A tryptophan in a loop of the target marked one edge of this binding site. Beside it ran a set of strands bearing histidines, phenylalanines and charged side chains. The target was methylmalonyl-CoA epimerase from Polynucleobacter, possibly a single domain of it, and the binder was a helical minibinder of 92 residues. Every structure here was a prediction, and each outcome was computed from those models rather than measured.

Target sequence: MAKLRHIAIAAENPFETAEFYKKAFAFTEVGRKEFSNPETSYGVFLSDGTISLAILHFGWDQGHGIDFRGIHHLGFVVDDLDGVTQDLESMGANCFEKRPKNTLGYSENKFIGPDKVIFDVVDQPWLGATKD

Starting binder: SDADDIKNLINLLKDLLEAVKKGDEERIRDVLYMMTHLQSSMEERAVRAGVDLSPDVQELIKAINELKKAFRNGELTPEMVEKFIKKFEAML

Structure prediction before any mutation:
Amino acid sequence: MAKLRHIAIAAENPFETAEFYKKAFAFTEVGRKEFSNPETSYGVFLSDGTISLAILHFGWDQGHGIDFRGIHHLGFVVDDLDGVTQDLESMGANCFEKRPKNTLGYSENKFIGPDKVIFDVVDQPWLGATKD
Amino acid sequence: SDADDIKNLINLLKDLLEAVKKGDEERIRDVLYMMTHLQSSMEERAVRAGVDLSPDVQELIKAINELKKAFRNGELTPEMVEKFIKKFEAML
């Protein structure tokens, strides 16, 4: 089983953008981090009960110029993270970040895939999202 | 953990070192792109947890930004990359 369950957006003002999605599509806020300094990110995590929508301001160039705004990366929830990781690597995706199961009970791997799309694969959903 | 972030960056730094030694600019750009997204992962986790980045993670981010700047300016050398590998291996 694999389900698309996370989308991250690079935003100029993540709080204003979060209010847009809350109002337009009834997303609820499930977490946030306020601005702390220009070299860090901040933003809002939203959910509609199925998908996690992260709206983030990044304080550094994400590979498309410092002013890039738009869809930043995707995330998938799977049953077998190790098996899916092995399959993805056999298909030519590169897993460049591995995080073993943490004290919160989940693991997270990050890939670069076709067309240089960045995506996460996890075995437990982001906050507010579902596995099924 | 911070240790996972350090390990993941060391692996990418080793890939970067190989690419710089070969003068493989396309590979250099790909590795720097992956480093940029490793940084994004650290930041997104901090946002998700509602916490500031640790001093160790801030050092990783500074190194990534220095390497990206050095590449843009034509100043990226194997010695620079080796310095960061040694620094971060010592932090483990």
């Amino acid at each position: 089983m694999a389900k698309l369950r996370h989308i991250a957006i690079a935003a100029e003002n993540p709080f204003e953008t979060a209010e847009f999605y809350k109002k337009a599509f009834a997303f609820t806020e499930v977490g946030r981090k306020e601005f702390s300094n220009p070299e860090t990110s901040y933003g809002v995590f939203l959910s509609d009960g199925t998908i996690s929508l992260a709206i983030l301001h990044f304080g550094w160039d994400q590979g498309h110029g410092i002013d890039f705004r738009g869809i930043h990366h995707l995330g998938f929830v799977v049953d077998d993270l190790d098996g899916v990781t092995q399959d993805l690597e056999s298909m030519g995706a590169n897993c460049f970040e591995k995080r073993p199961k943490n004290t919160l009970g989940y693991s997270e791997n990050k890939f670069i895939g076709p067309d240089k799309v960045i995506f996460d694969v996890v075995d437990q959903p982001w906050l507010g999202a579902t596995k099924d | 953990s911070d240790a996972d972030d350090i390990k993941n960056l060391i692996n990418l730094l080793k890939d970067l070192l190989e690419a710089v030694k070969k003068g493989d600019e396309e590979r250099i750009r790909d590795v720097l792109y992956m480093m940029t997204h490793l940084q994004s992962s650290m930041e997104e986790r901090a946002v998700r947890a509602g916490v500031d980045l640790s001093p160790d993670v801030q050092e990783l981010i500074k190194a990534i930004n220095e390497l990206k700047k050095a590449f843009r300016n034509g100043e990226l050398t194997p010695e620079m990359v080796e310095k960061f590998i040694k620094k971060f291996e010592a932090m483990l």

In the starting model, the binder's second helix lay across the site, with Y33, M34 and H37 against a patch formed by the target's F96, I112 and I118. Further along, its E44 hydrogen-bonded to target H6 and H73, and its V47 rested near target F45. The first helix ran beside target residues F96 to P100. Each round mutated the best design so far, called the baseline, and was compared with it.

Round 1 made E43L in the second helix, and the design ranked better. The glutamate had hydrogen-bonded to the backbone of target S41 while lying against that residue and W60. Leucine gave up the bond but kept both neighbours, and binder R48 picked up contacts with target Y106 and W126. A nonpolar side chain probably suited this partly aromatic surface better than a charge. E43L entered the baseline.

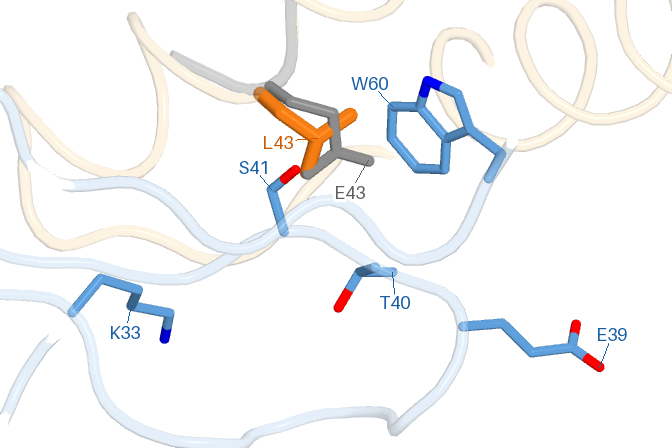
E43L near target S41 and W60, with the old side chain in gray, the new one in orange and target residues in blue. Here and below, any dashes link polar atoms that lie close in one sampled model; the text counts only contacts that most of the models share.

Round 2 combined H37D, V47I and K68E, and came out behind in the prediction. Histidine 37 had nestled among target H72, F96 and I118. Aspartate bonded to H73 and paired with K110, but left the first two rings and approached the like-charged D120. Isoleucine 47 reached target G31 and R32 in place of G43, and glutamate 68 lost the lysine's bond to the backbone of target D61. The cost could not be assigned to any one mutation, and none was kept.

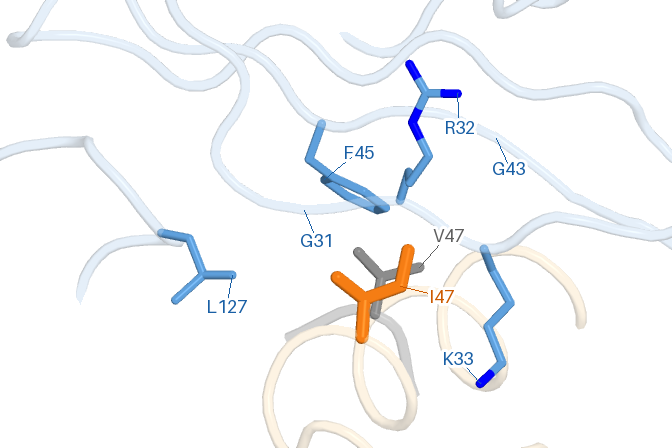
V47I among target G31, R32, K33 and F45, with the old binder overlaid on the new pose.

Round 3 tried D15E in the first helix, and the ranking was essentially unchanged. Neither acid made a lasting contact with the target, so the extra methylene presumably had little to act on. The baseline kept D15.

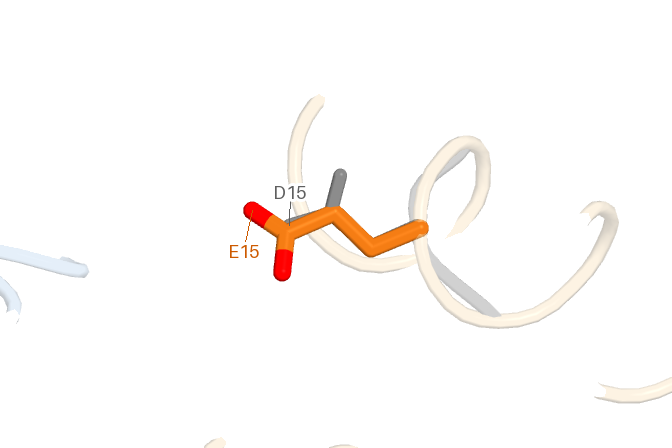
D15E, with no target residue near enough to draw.

With D4L, S41Y and V47F in round 4, the modelled interface deteriorated sharply. Binder S41 had hydrogen-bonded to target E97 and K110, whereas tyrosine lay against R99, E108 and K110 without those bonds. Phenylalanine 47 kept target F45 but traded K33 and G43 for G31 and L127, and leucine 4 moved from target P100 to R99. The whole binder changed position, perhaps because two large rings had replaced small side chains on its contact face. All three were dropped.

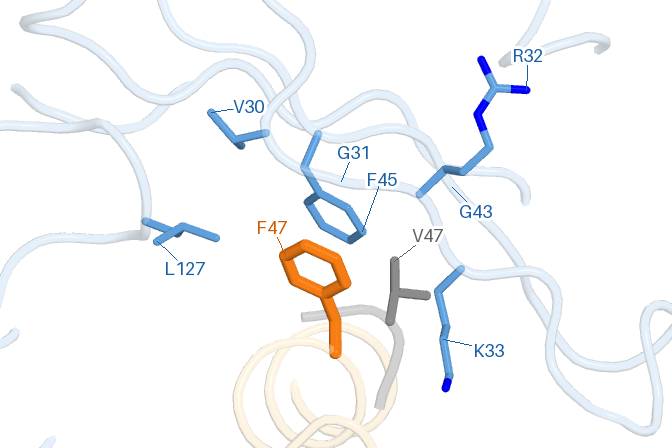
V47F with target G31, K33, G43, F45 and L127.

Round 5 introduced D30F, Y33L and R48E, and the design ranked far worse. Phenylalanine 30 lay on target I112, K116 and I118 but could not replace the aspartate's salt bridge to K116. Leucine 33 retained only I118 from the tyrosine's broad footprint. Glutamate 48 lost the arginine's pairing with target E108 and merely grazed the surface. The binder settled differently, and the baseline stood.

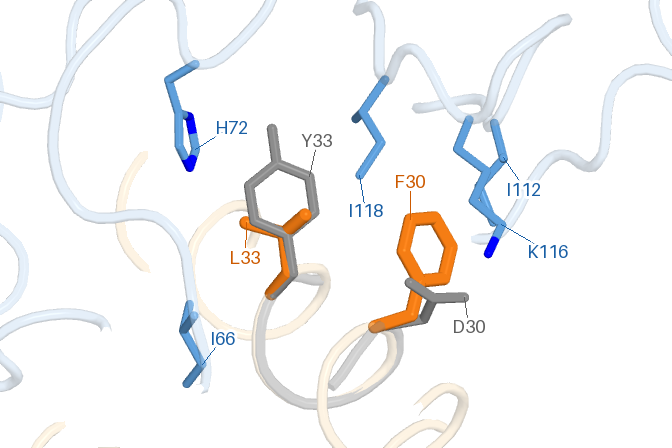
Y33L and D30F near target I112, K116 and I118, with the old binder superposed on the new pose.

Round 6 brought R48M, A49S and L53F, which together were predicted to stabilize the complex. Methionine 48 stayed against target F45 and Y106, although the arginine's contact with W126 and salt bridge to E108 disappeared. Residue 49 had no persistent partner before or after, and phenylalanine 53, in the following loop, just brushed target W60. A flexible, uncharged side chain may have suited the aromatic rings around position 48, but this round alone could not show that. All three joined the baseline.

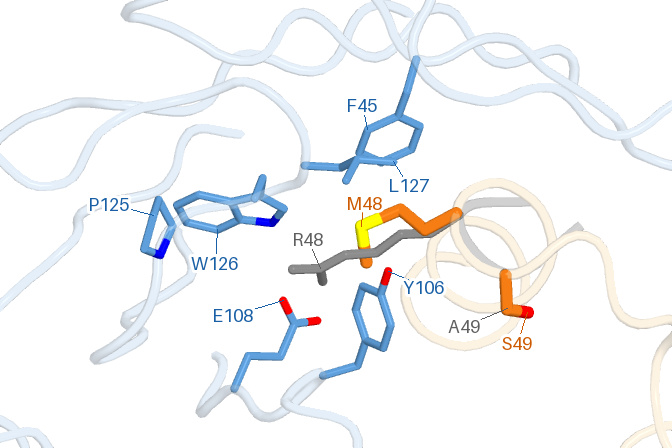
R48M and A49S near target F45, Y106, E108 and W126.

Round 7 reversed one of them with M48R, and the design was less likely to bind, by the model. The arginine left target F45, lay against Y106 and L127, and bonded to the backbone of P125, while the binder moved on the surface. As a single mutation, this showed a preference for methionine in this background, plausibly for its nonpolar fit against F45. M48 stayed.

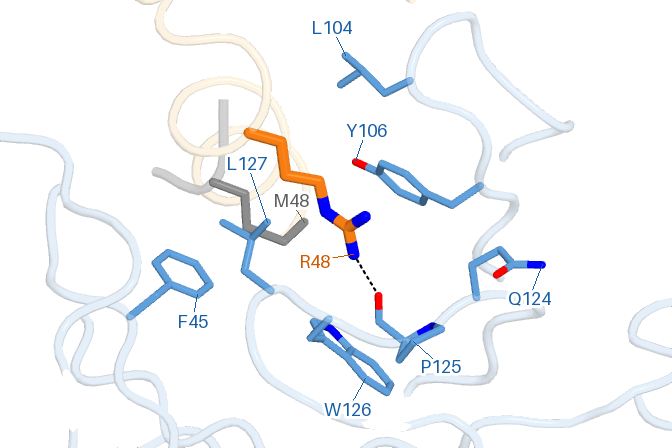
M48R beside target F45, Y106, P125 and L127.

S1N, M34H and K68N followed in round 8 and came out far behind in the prediction. Histidine 34 kept the methionine's partners, target F96 and I112, and added a hydrogen bond to N94, but binder L12 and L38 both lost hold of F96. The bonds from binder residue 1 to target R99 and from residue 68 to target D61 also went. A polar ring may have disturbed the nonpolar cluster around F96, though the effects were not separable. The set was discarded.

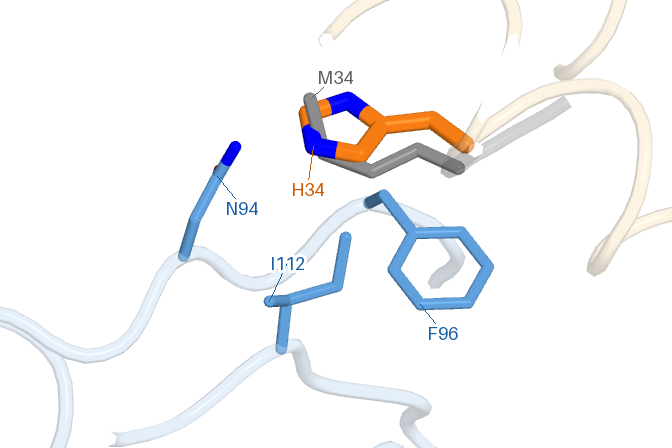
M34H with target N94, F96 and I112.

Round 9 applied S1Y, E44Q and M48W, and was predicted to destabilize the complex greatly. Glutamine 44 abandoned the glutamate's bonds to target H6 and H73 and bonded to E108 and W126 instead. Tryptophan 48 kept target F45 but exchanged Y106 for L104 and L127, and tyrosine 1 left target R99 for N102 and T103. Losing the histidines was a possible cause, as was the added bulk. Nothing was carried forward.

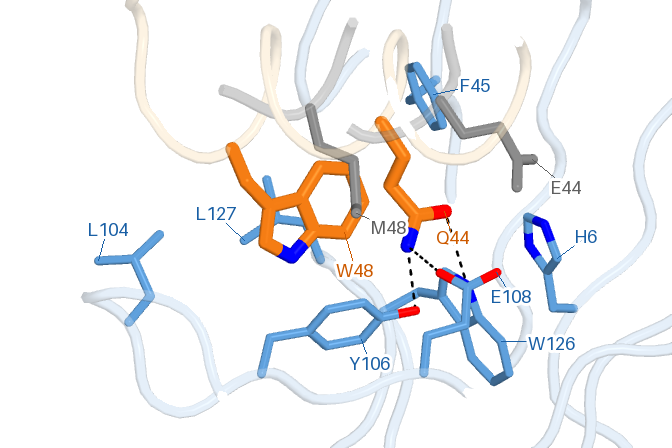
E44Q and M48W among target H6, F45, L104, E108 and W126.

In round 10, H37K, R45H and R72Q left the design about level with the baseline. Lysine 37 preserved the histidine's contacts with target H72, F96 and I118, presumably through its long carbon chain, and bonded to H72 and the backbone of Q62. Histidine 45 exchanged a salt bridge with target E97 for hydrogen bonds to R99 and E108. Binder residue 72 had hardly been in contact. The mutations were tolerated as a group but not adopted.

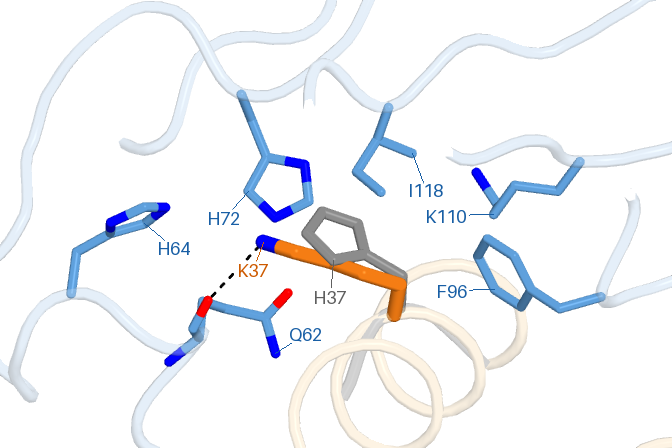
H37K with target Q62, H72, F96 and I118.

Round 11 made E44I, R45E and A46V, and the modelled interface deteriorated. Isoleucine 44 touched target F45 but had no way to hydrogen-bond to H6 or H73. Glutamate 45 formed a salt bridge with target R99 in place of the arginine's with E97, and valine 46 leaned on target K33. The new contacts may not have made up for the histidine bonds, and the baseline was retained.

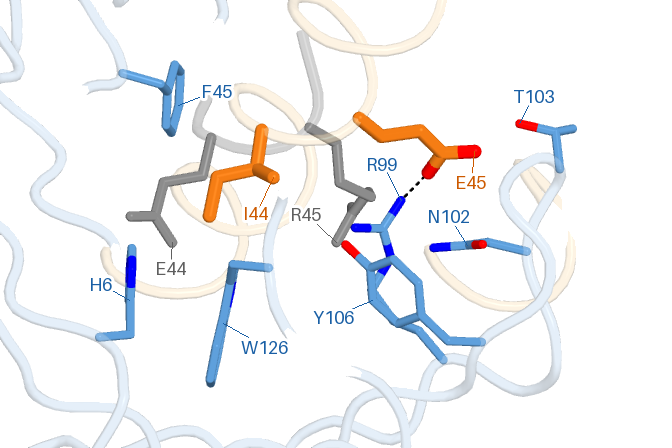
E44I and R45E near target H6, F45 and R99.

With V51T, V57E and L92Q in round 12, the design was more likely to bind, by the model. Residue 51 only skimmed target K33 in either form, and residues 57 and 92 made no stable contact, so the mutated side chains did not explain the gain. Nearby, binder A46 and F53 settled against K33, and V47 formed a backbone hydrogen bond with target R32, which suggested an indirect effect on the end of the helix. All three became part of the baseline.

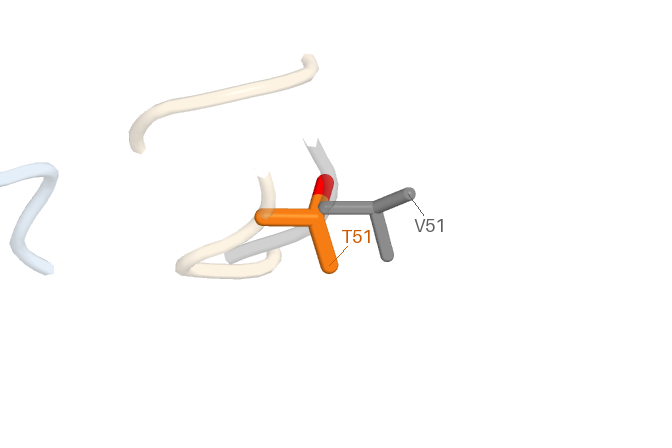
V51T, with no target residue close enough to appear.

Round 13 tested D30F, Y33L and T36N, and came out far behind in the prediction. The salt bridge from binder residue 30 to target K116 was lost again. Leucine 33 scarcely reached target I112, where tyrosine had spanned G63, H64, I112 and I118. Asparagine 36 bonded to target Q62 instead of the D61 backbone. The large loss shared with round 5 cast suspicion on D30F and Y33L, without distinguishing between them. The baseline was unchanged.

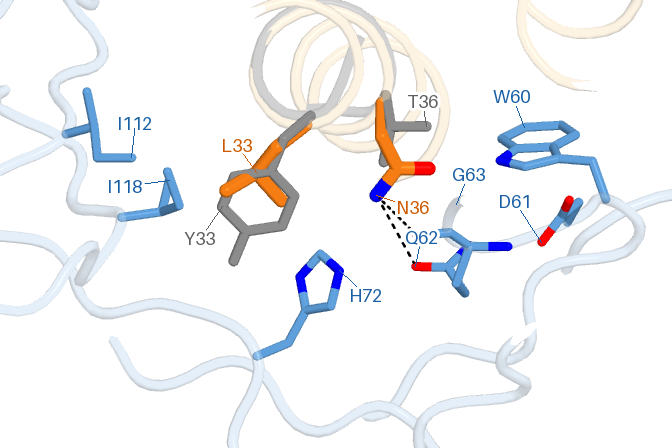
Y33L and T36N near target D61, Q62, I112 and I118.

Round 14 made L12Q in the first helix, which ranked worse. Leucine had rested against target F96, while glutamine hydrogen-bonded to that residue's backbone. The binder's S1 and D4 also lost their contacts with target R99 and P100. Nonpolar contact with F96 seemed to be worth more than the new bond, and L12 remained.

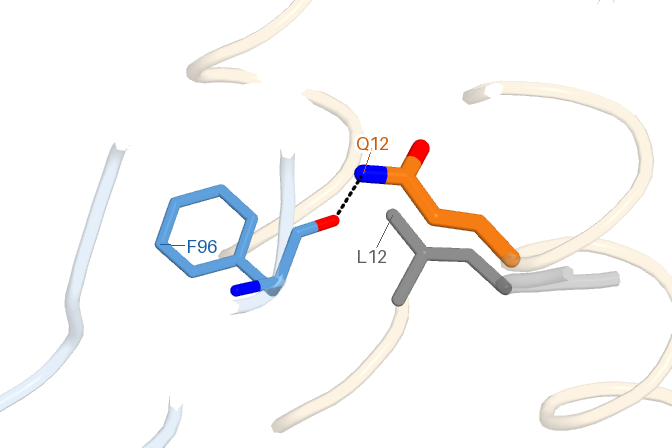
L12Q beside target F96.

S40Q, in round 15, was predicted to destabilize the complex. The serine had hydrogen-bonded to target Q62. Glutamine extended to F58, H72 and H73 and bonded to H73 and K110, so the loss came despite a richer set of contacts. Fitting a longer polar side chain into this space may have carried a cost that the contacts did not reveal. The serine was kept.

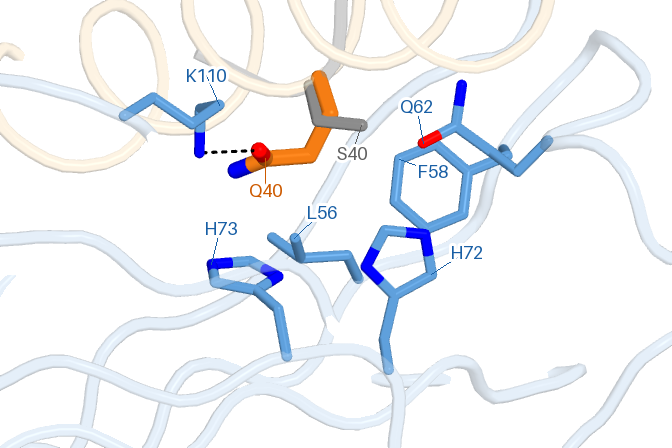
S40Q among target F58, Q62, H72, H73 and K110.

Round 16 combined D5L, L38A and E44R, and the design was less likely to bind, by the model. Leucine 5 lost the aspartate's salt bridge to target R99, and alanine 38 no longer reached target F96. Arginine 44 turned from the target's histidines toward Y106, E108 and W126, and the binder took up a different position. As in rounds 9 and 11, E44 had been replaced alongside other residues, so its share was uncertain. None was adopted.

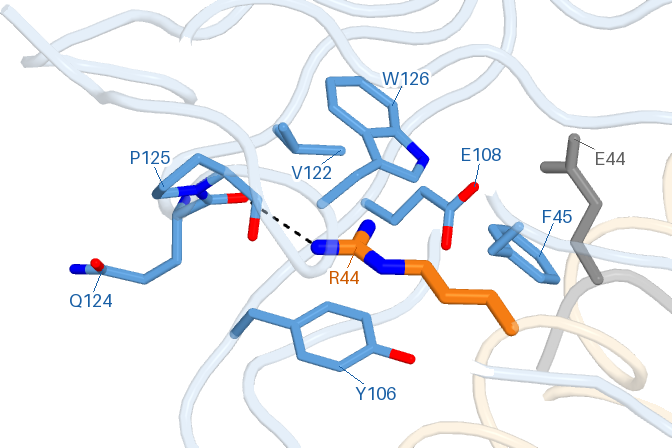
E44R with target F45, Y106, E108 and W126.

Round 17 tried L43Q, and the modelled interface deteriorated. In this baseline, leucine lay against target S41, Y42, L56 and F58. Glutamine bonded to S41 and touched F58 and W60 but left Y42 and L56, and binder V47 lost its backbone bond to target R32. Leucine had now outranked both glutamate and glutamine, consistent with a preference for a nonpolar side chain, and it stayed.

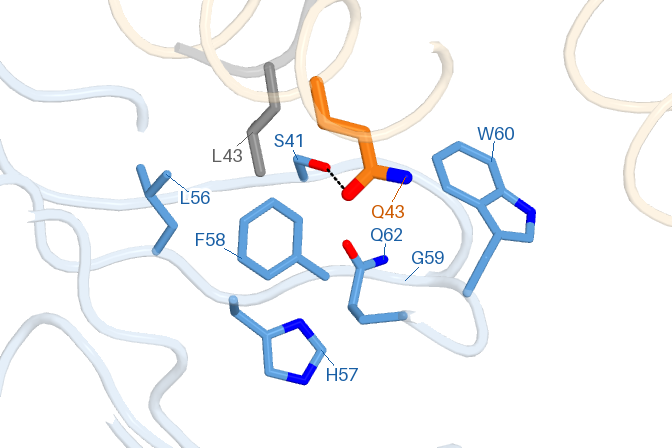
L43Q near target S41, L56, F58 and W60.

Round 18 made L38F, and the design ranked worse. Leucine had touched both target F96 and E97, but phenylalanine kept only E97. The rigid ring apparently fitted less well beside F96, so being hydrophobic was not enough. The baseline kept L38.

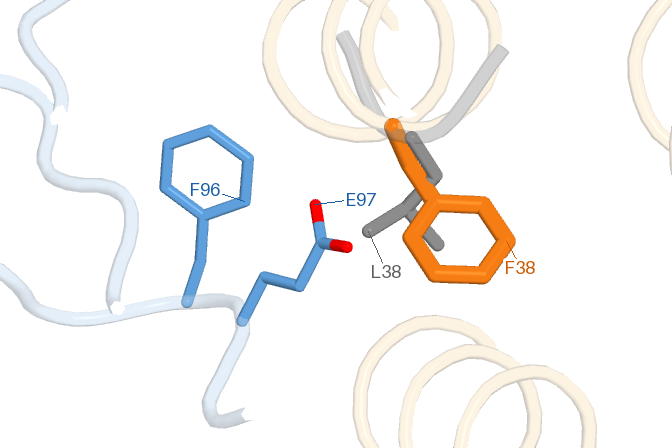
L38F beside target F96 and E97.

In round 19, E26Q, Q39V and A46E came out far behind in the prediction. Residue 26 still grazed target K116, residue 39 still lay against target W60, and residue 46 still touched target K33. Binder F53 lost its contact with K33, but so small a change did little to explain so large a drop. These mutations were left out.

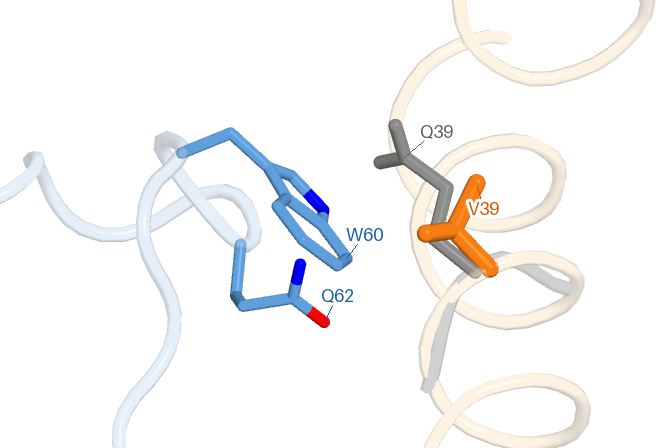
Q39V with target W60 and Q62.

The best design overall was the baseline from round 12, carrying E43L, R48M, A49S, V51T, L53F, V57E and L92Q. It ranked far better than the start, and its interface was predicted with confidence.

Final binder: SDADDIKNLINLLKDLLEAVKKGDEERIRDVLYMMTHLQSSMLERAVMSGTDFSPDEQELIKAINELKKAFRNGELTPEMVEKFIKKFEAMQ

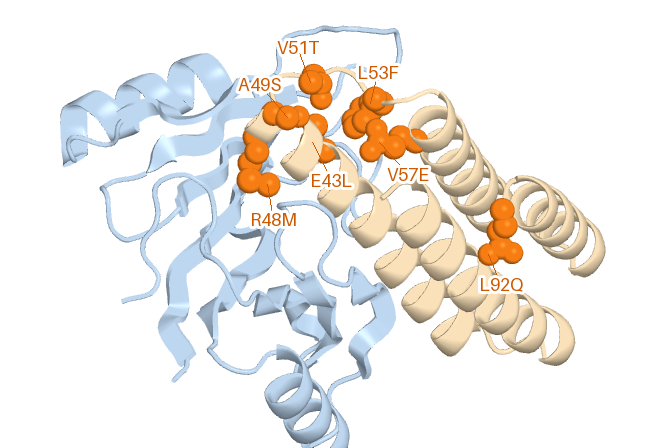
The final complex, with the target in pale blue, the binder in pale orange and side chains that differ from the start as orange spheres.

The predictions favored a binder whose second helix carried most of the interface, with medium-sized nonpolar side chains against the target's aromatic residues. Single mutations supported leucine at 43 beside target L56 and F58, methionine at 48 against target F45, and leucines at 12 and 38 around target F96. They also favored a small serine at 40 over glutamine.

Evidence from combined mutations was less direct, but favored keeping the binder's D30 opposite target K116, Y33 and M34 over the I112 patch, and E44 bonded to target H6 and H73. It also supported the compact S41 and V47, and either histidine or lysine at 37. The changes to avoid, by the model, were polar replacements at 12, 43 and 48, larger rings at tight positions such as 38, and the trading of an existing nonpolar fit for extra hydrogen bonds.